Target, a DUF167 family protein from Rheinheimera: MLKPLPGGGFELRLYIQPGASRDQLVGLHDGAIKIAIKAPPVDGKANAYLQQLLADWFGVRKNQLQLVRGELNRQKTWHVAPPCQVPPEFSPYLEAL

Starting binder, a nanobody (VHH): QVQLQESGGGLVQAGGSLRLSCAASGTILSDYAVGWYRQAPGKQREWVAGIVIEGKTGYADFVKGRFTISRDNAKNTVFLQMNSLKPEDTAVYYCNRLELGRGGENGPWGKGTQVTVSS

Predicted starting complex, target first:
């Protein structure tokens, strides 16, 4: 799920479906936002792809994205550092927290 | 390739209802997250409602409780039921796929369907 952090920014919990034909919102999975991504299921490549995808999605720089949990796991926790805004497509998933 | 066409707009009095349709060709809409957007003259296009692949819906605060997004897979169509319409809802309404990683930019856009709410 997506939640605000003290001092600004957000914590983002994702469940990743790699090897997809498109990068899309799929739904929810065990309290995480399920997303499909085009990257193959190869460790470092999926995380690097996600860093750029999330940077583009939030409209921020890559160094504002930090993977804090789940480096080798489909369920991953990222932090998005300020300045940043919640994209409208994520608002419904904040309510599911 | 993917072509989305909006319809169902029109002129309606405040408090009235309209149902917009987003029909697709060249794709199967149930394979996509889909959103409705609107743009009033001189303003930026803004997200109104969305439905993700597994069916969860979401709404912008300014329409919550009044609008309902739905999908009919047999018709390959996404709908926006708009109730309790206000003059502030006057805009051209668009549907589009929701793609991640573009900072909210989606393309291509259709011509949209005009909704005009008179007081």
């Amino acid at each position: 799920m997506l939640k605000p952090l003290p001092g600004g920014g957000f914590e983002l919990r994702l469940y990743i479906q790699p090897g997809a034909s498109r990068d899309q919102l799929v739904g929810l999975h065990d309290g995480a936002i399920k997303i499909a991504i085009k990257a193959p299921p190869v460790d470092g490549k999926a995380n690097a792809y996600l860093q750029q995808l999330l940077a583009d999605w939030f409209g921020v720089r890559k160094n504002q994205l930090q993977l804090v949990r789940g480096e080798l796991n489909r369920q991953k926790t990222w932090h998005v550092a300020p300045p940043c805004q919640v994209p409208p497509e994520f608002s419904p998933y904040l309510e599911a927290l | 390739q993917v072509q989305l066409q909006e319809s169902g707009g029109g002129l309606v009095q405040a408090g009235g209802s309209l149902r917009l349709s987003c029909a697709a060709s060249g794709t199967i809409l149930s394979d996509y997250a889909v959103g409705w957007y609107r743009q009033a003259p001189g303003k930026q296009r803004e997200w109104v409602a969305g439905i993700v692949i597994e069916g969860k819906t979401g709404y912008a605060d300014f329409v919550k409780g009044r609008f309902t997004i739905s999908r009919d897979n047999a018709k390959n169509t996404v709908f926006l039921q708009m109730n309790s319409l206000k003059p502030e809802d006057t805009a051209v309404y668009y549907c589009n796929r929701l793609e991640l990683g573009r900072g909210g930019e989606n393309g291509p856009w259709g011509k949209g369907t005009q909704v005009t709410v008179s007081s």

The site spans the target's loop residue Arg22, the strand from Gln24 to Leu28, nearby Lys34, and helical patches at Asp56–Trp57 and Pro88–Tyr93. The nanobody meets it with all three CDR loops and part of its framework. Numbering is sequential along each chain, and swaps always refer to the binder. All structures and binding changes here are computed predictions, not laboratory measurements.

Variant L98F+G101Q behaves in the model as a severely compromised binder. In CDR3, Leu98 rests against target Glu89, while Gly101 grazes target Leu53, Asp56 and Trp57. Both swaps add bulk and may crowd the loop, but no reliable pose emerges, and neither can be singled out.

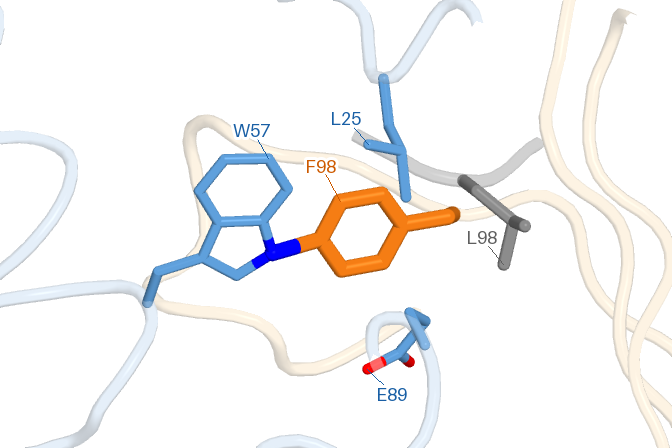
L98F near target Leu25, Trp57 and Glu89, with the old side chain gray, the new one orange and target residues blue. Throughout, dashed lines are the polar contacts of just the one model drawn; some don't hold up in repeat predictions, and the text doesn't count them.

Per the model, E99Q probably impairs recognition severely. Glu99 of CDR3 only brushes target Asp23, yet replacing its carboxylate with a neutral amide leaves the complex without a dependable pose. That faint contact does not explain the loss.

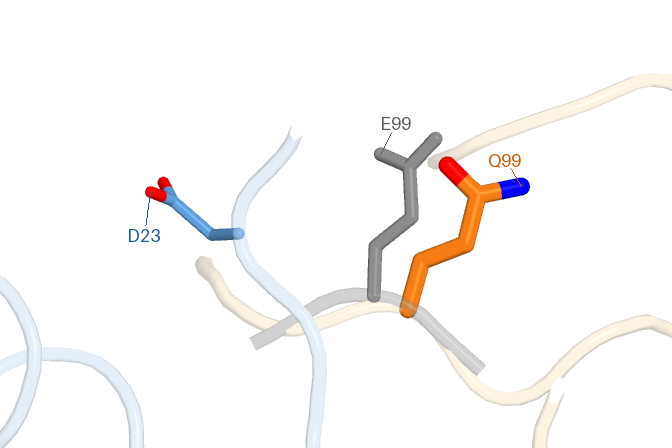
E99Q beside target Asp23.

For L100A, predicted binding moves sharply downward. Leu100 of CDR3 forms a backbone hydrogen bond with target Asp23 and nestles against it and target Gln24, Ile35, Leu53 and Trp57. The alanine variant cannot be placed confidently, plausibly because a methyl group is too small to cover this partly hydrophobic patch.

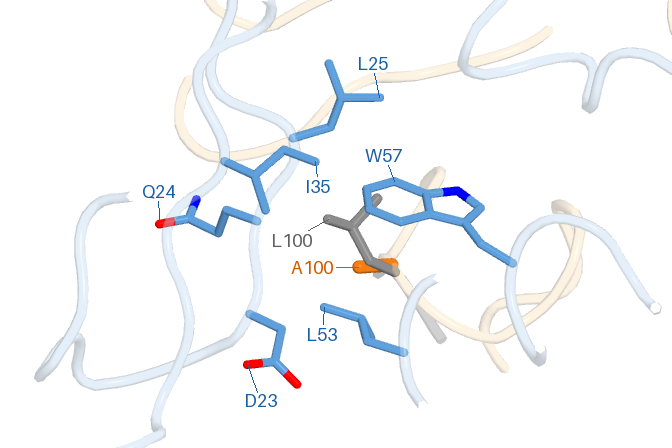
L100A among target Asp23, Gln24, Leu25, Ile35, Leu53 and Trp57.

Computed against the running best, still the starting design, A33S is positive for binding. Ala33 of CDR1 scarcely reaches target Gln24 and Leu25. Ser33 hydrogen-bonds to the former through its backbone and also bonds to the backbone of the latter. A small hydroxyl seems well suited to the polar edge of this strand. A33S is carried forward.

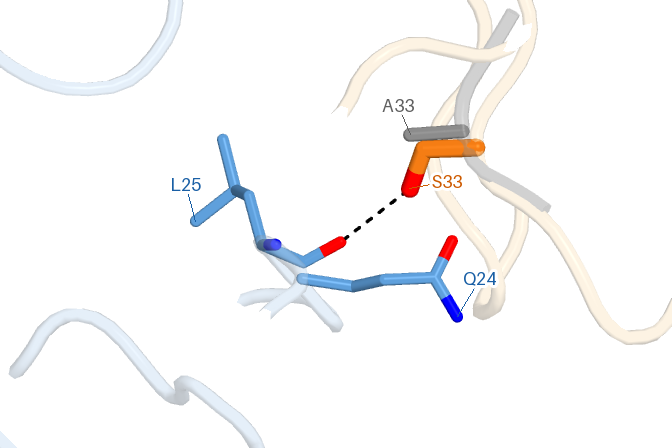
A33S beside target Gln24 and Leu25.

The G58T variant is dropped, as it is predicted to bind far worse. Gly58 of CDR2 makes a backbone hydrogen bond to target Tyr93, and threonine yields no trustworthy pose. A branched side chain may not fit where the backbone comes so close.

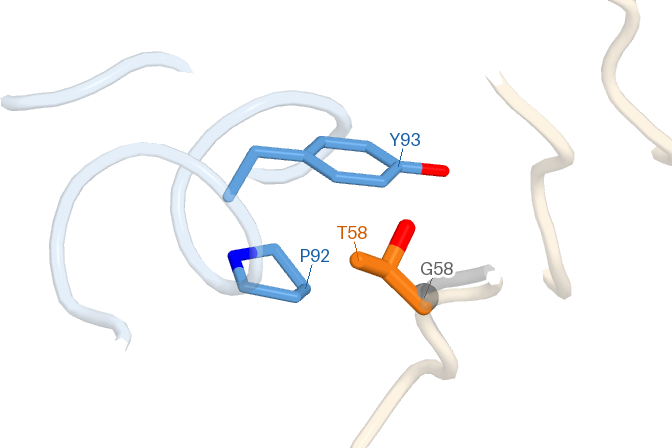
G58T laid onto the earlier design's pose, with target Pro92 and Tyr93.

Variant T57I+E99Q behaves in the model as a greatly improved binder. CDR2 position 57 trades a light touch on target Tyr93 for one on Pro92. Binder Glu99, which in the running best forms a salt bridge with target Arg22, becomes a glutamine that skims target Glu89.

Elsewhere, framework Tyr37 gains a hydrogen bond to target Glu89, binder Lys56 meets target Pro92, and binder Leu100 meets target Leu25. Binder Gly50, Val52 and Gly58 lose their bonds or packing with target Tyr93. The gain may therefore reflect a resettling of the whole interface. E99Q alone is harmful in the starting design, so its effect may depend on context, and T57I is never isolated. Both swaps join A33S in the running best.

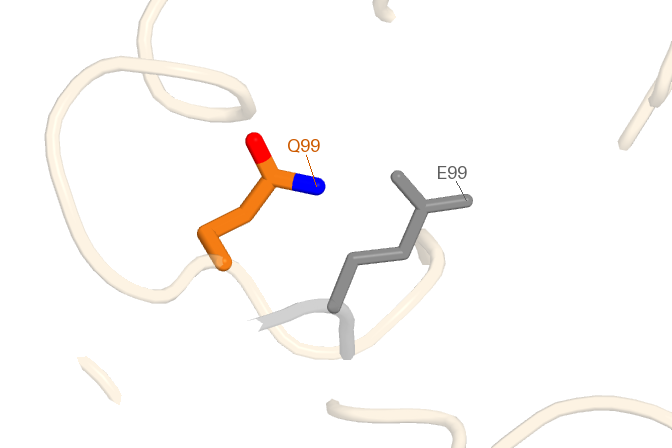
E99Q, with the old binder laid onto the new pose and no target residue close enough to draw.

Per the model, R102K probably leaves recognition intact. Arg102 of CDR3 holds target Asp56 through a backbone hydrogen bond and a salt bridge. Lysine keeps only the backbone bond, suggesting that the bridge is dispensable. The running best retains arginine.

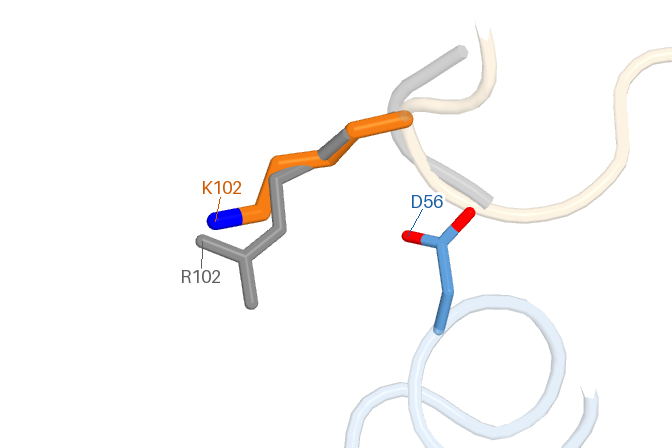
R102K beside target Asp56.

With V52T, predicted binding falls steeply. Val52 of CDR2 lies against target Leu25 and Val26. Threonine keeps both contacts and adds a hydrogen bond to the target Val26 backbone, while binder Lys56 loses target Pro92. The new bond may not repay the cost of burying a hydroxyl among nonpolar groups.

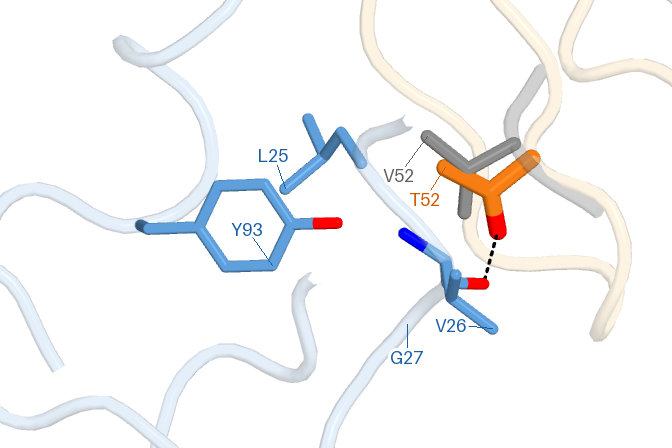
V52T with target Leu25, Val26, Gly27 and Tyr93.

Computed against the running best, I53L+R102G is negative for binding. Leucine at CDR2 position 53 preserves the packing against target Gln24 and Val26, whereas Gly102 of CDR3 loses both links to target Asp56. That loss, perhaps with added loop flexibility, is the likelier cause, although the swaps are not separated.

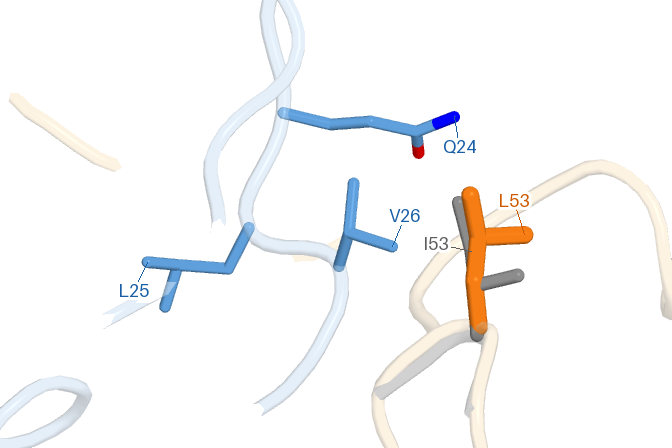
I53L with target Gln24, Leu25 and Val26.

The Y32Q+I53H variant is set aside, with far weaker binding expected. Tyr32 of CDR1 leans on target Arg22, but glutamine merely brushes target Gln24. Binder His53 contacts target Val26 and pairs with its backbone, while giving up target Gln24. Although binder Arg97 picks up target Arg22, CDR2 loses packing at Val52, Glu54 and Lys56, suggesting a looser hold along the strand.

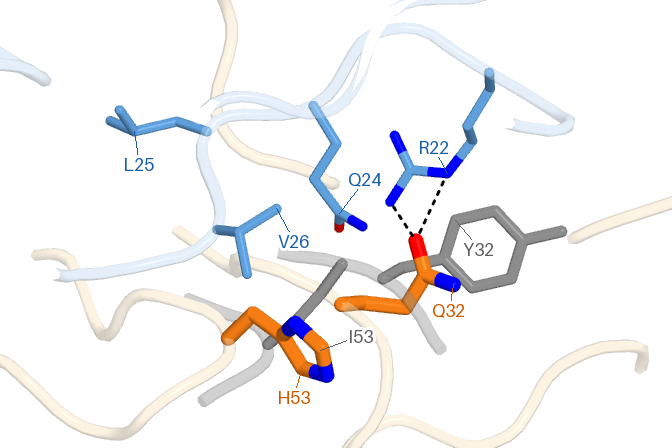
Y32Q+I53H with target Arg22, Gln24, Leu25 and Val26.

Variant I57M behaves in the model as a binder equivalent to the running best. Either side chain only grazes target Pro92, which may explain the tolerance. Binder Glu105 comes near the like-charged target Asp23 at no evident cost. The binder keeps Ile57.

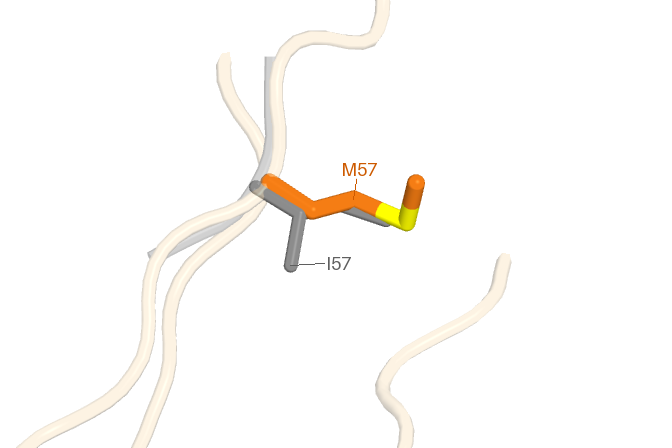
I57M, with no target residue near enough to draw.

Per the model, D31T+I53G probably weakens recognition greatly. Asp31 of CDR1 makes a backbone hydrogen bond to target Gln24, and binder Ile53 covers target Gln24 and Val26. The variant has no convincing pose. Glycine removes the packing side chain and may loosen CDR2, though D31T could also contribute.

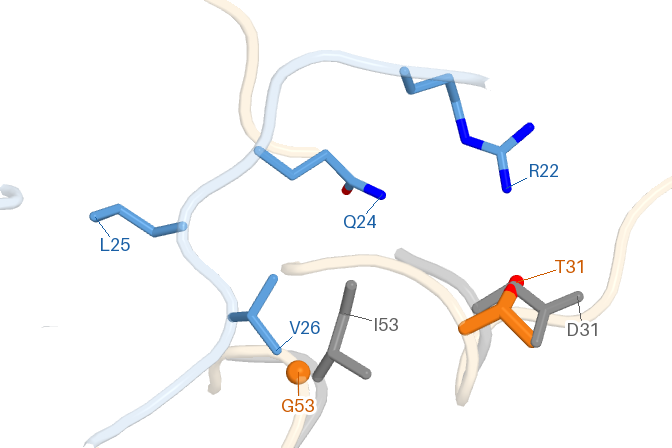
D31T+I53G laid onto the earlier design's pose, with target Arg22, Gln24, Leu25 and Val26.

For I53V+R97W, predicted binding shows no clear movement. Binder Val53 keeps target Val26 but no longer reaches Gln24. In CDR3, Arg97 hardly touches target Arg22, and tryptophan finds no steady partner. A smaller branched hydrophobe appears adequate at position 53 in this pairing. Neither swap is kept.

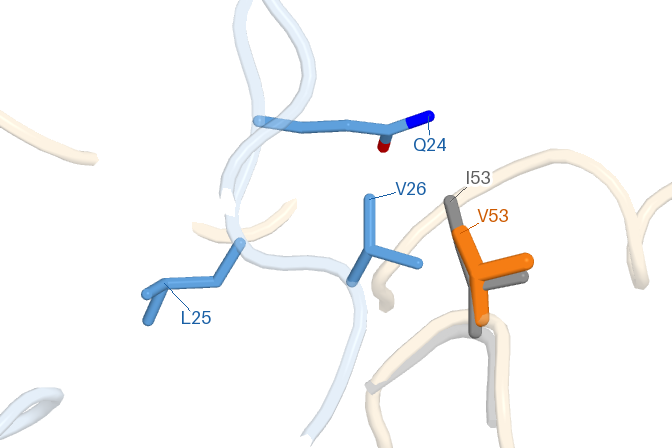
I53V with target Gln24, Leu25 and Val26.

Computed against the running best, V52L+L98R is strongly negative for binding. Binder Leu52 keeps the valine's contacts and adds target Tyr93. Binder Leu98 sits against target Leu25 and Glu89, whereas arginine leaves the former, forms a salt bridge with the latter and reaches target Phe90. Binder Leu100 shifts from target Glu89 toward Asp23 and Gln24, and binder Lys56 loses target Pro92. Despite the new contacts, the larger side chains may push the loops out of their favored arrangement.

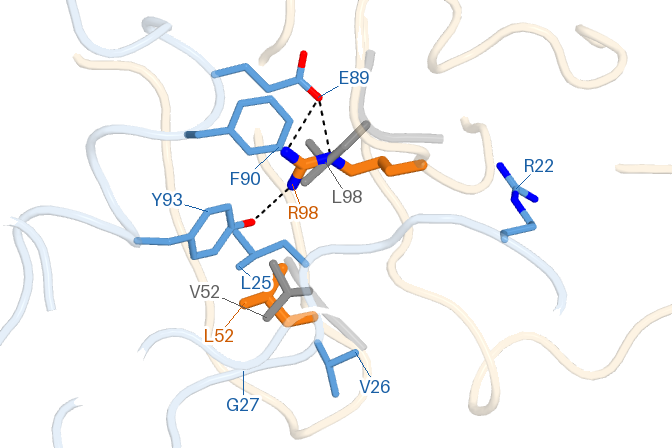
V52L+L98R with target Arg22, Leu25, Val26, Glu89, Phe90 and Tyr93.

The E54D+I57A variant is discarded, being modelled as a much poorer binder. Glu54 of CDR2 pairs with the backbone of target Val26 and forms a salt bridge with target Lys34. Aspartate keeps the backbone bond but seems too short for the bridge. Binder Ala57 still skims target Pro92, while framework Tyr37 loses its bond to target Glu89. Either swap may be responsible.

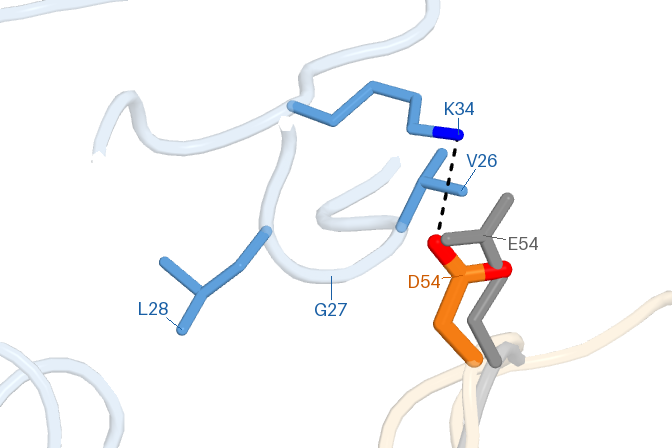
E54D with target Val26, Gly27, Leu28 and Lys34.

Variant G58M+Q99N behaves in the model as a badly compromised binder. Binder Gly58 and Gln99 lightly touch target Pro92 and Glu89, respectively, and the variant gives no reliable pose. Together with G58T, this suggests little room at position 58, though the shorter amide at 99 may also matter.

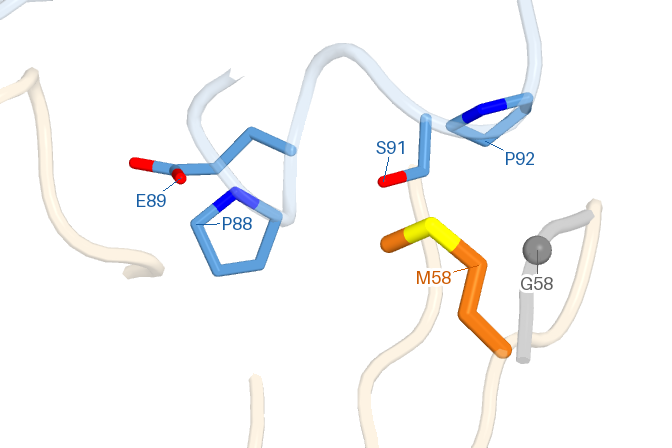
G58M with target Pro88, Glu89, Ser91 and Pro92.

Per the model, Y32L+Y59P probably impairs recognition. Binder Leu32 still rests on target Arg22, while proline at CDR2 position 59 loses a faint contact with target Ser91. Binder Ile57 gains target Tyr93, but binder Ile53 loses target Gln24, and binder Lys56 loses target Leu28 and Pro92. Proline may distort the CDR2 backbone, although its effect is not isolated.

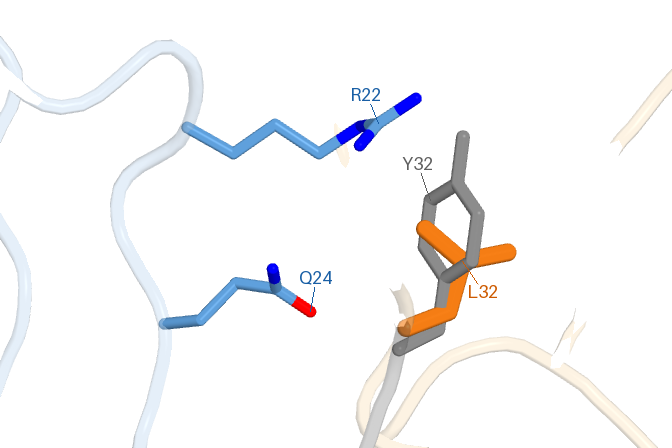
Y32L with target Arg22 and Gln24.

The overall best design is A33S+T57I+E99Q, which has a confidently modelled interface and is predicted to bind far better than the start: QVQLQESGGGLVQAGGSLRLSCAASGTILSDYSVGWYRQAPGKQREWVAGIVIEGKIGYADFVKGRFTISRDNAKNTVFLQMNSLKPEDTAVYYCNRLQLGRGGENGPWGKGTQVTVSS

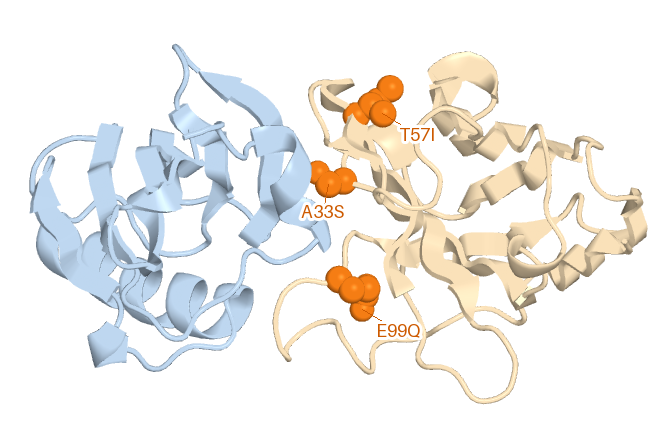
The final complex, with the target pale blue, the binder pale orange and the side chains of A33S+T57I+E99Q as orange spheres.

The predictions favor a binder that follows the target's Gln24–Leu28 strand with a small hydrogen-bonding serine at 33, valine at 52, a branched hydrophobe at 53 and a glutamate at 54 long enough to reach target Lys34. On either side, binder Tyr32 covers target Arg22, and binder Lys56 spans target Leu28, Pro92 and Tyr93. In CDR3, they favor leucines at 98 and 100 against the surface formed by target Leu25, Trp57, Glu89 and Phe90, with arginine or lysine at 102 beside target Asp56. Isoleucine or methionine at 57, paired with glutamine at 99, is favored despite little direct contact, and framework Tyr37 and Trp47 complete the hold on target Glu89.

The predictions argue against a side chain at binder position 58, a polar group at 52 and a truncated residue at 100. Less certainly, because the swaps come in pairs, they also disfavor extra bulk at 98, a shorter acid at 54, glycine at 53 or 102, and proline at 59.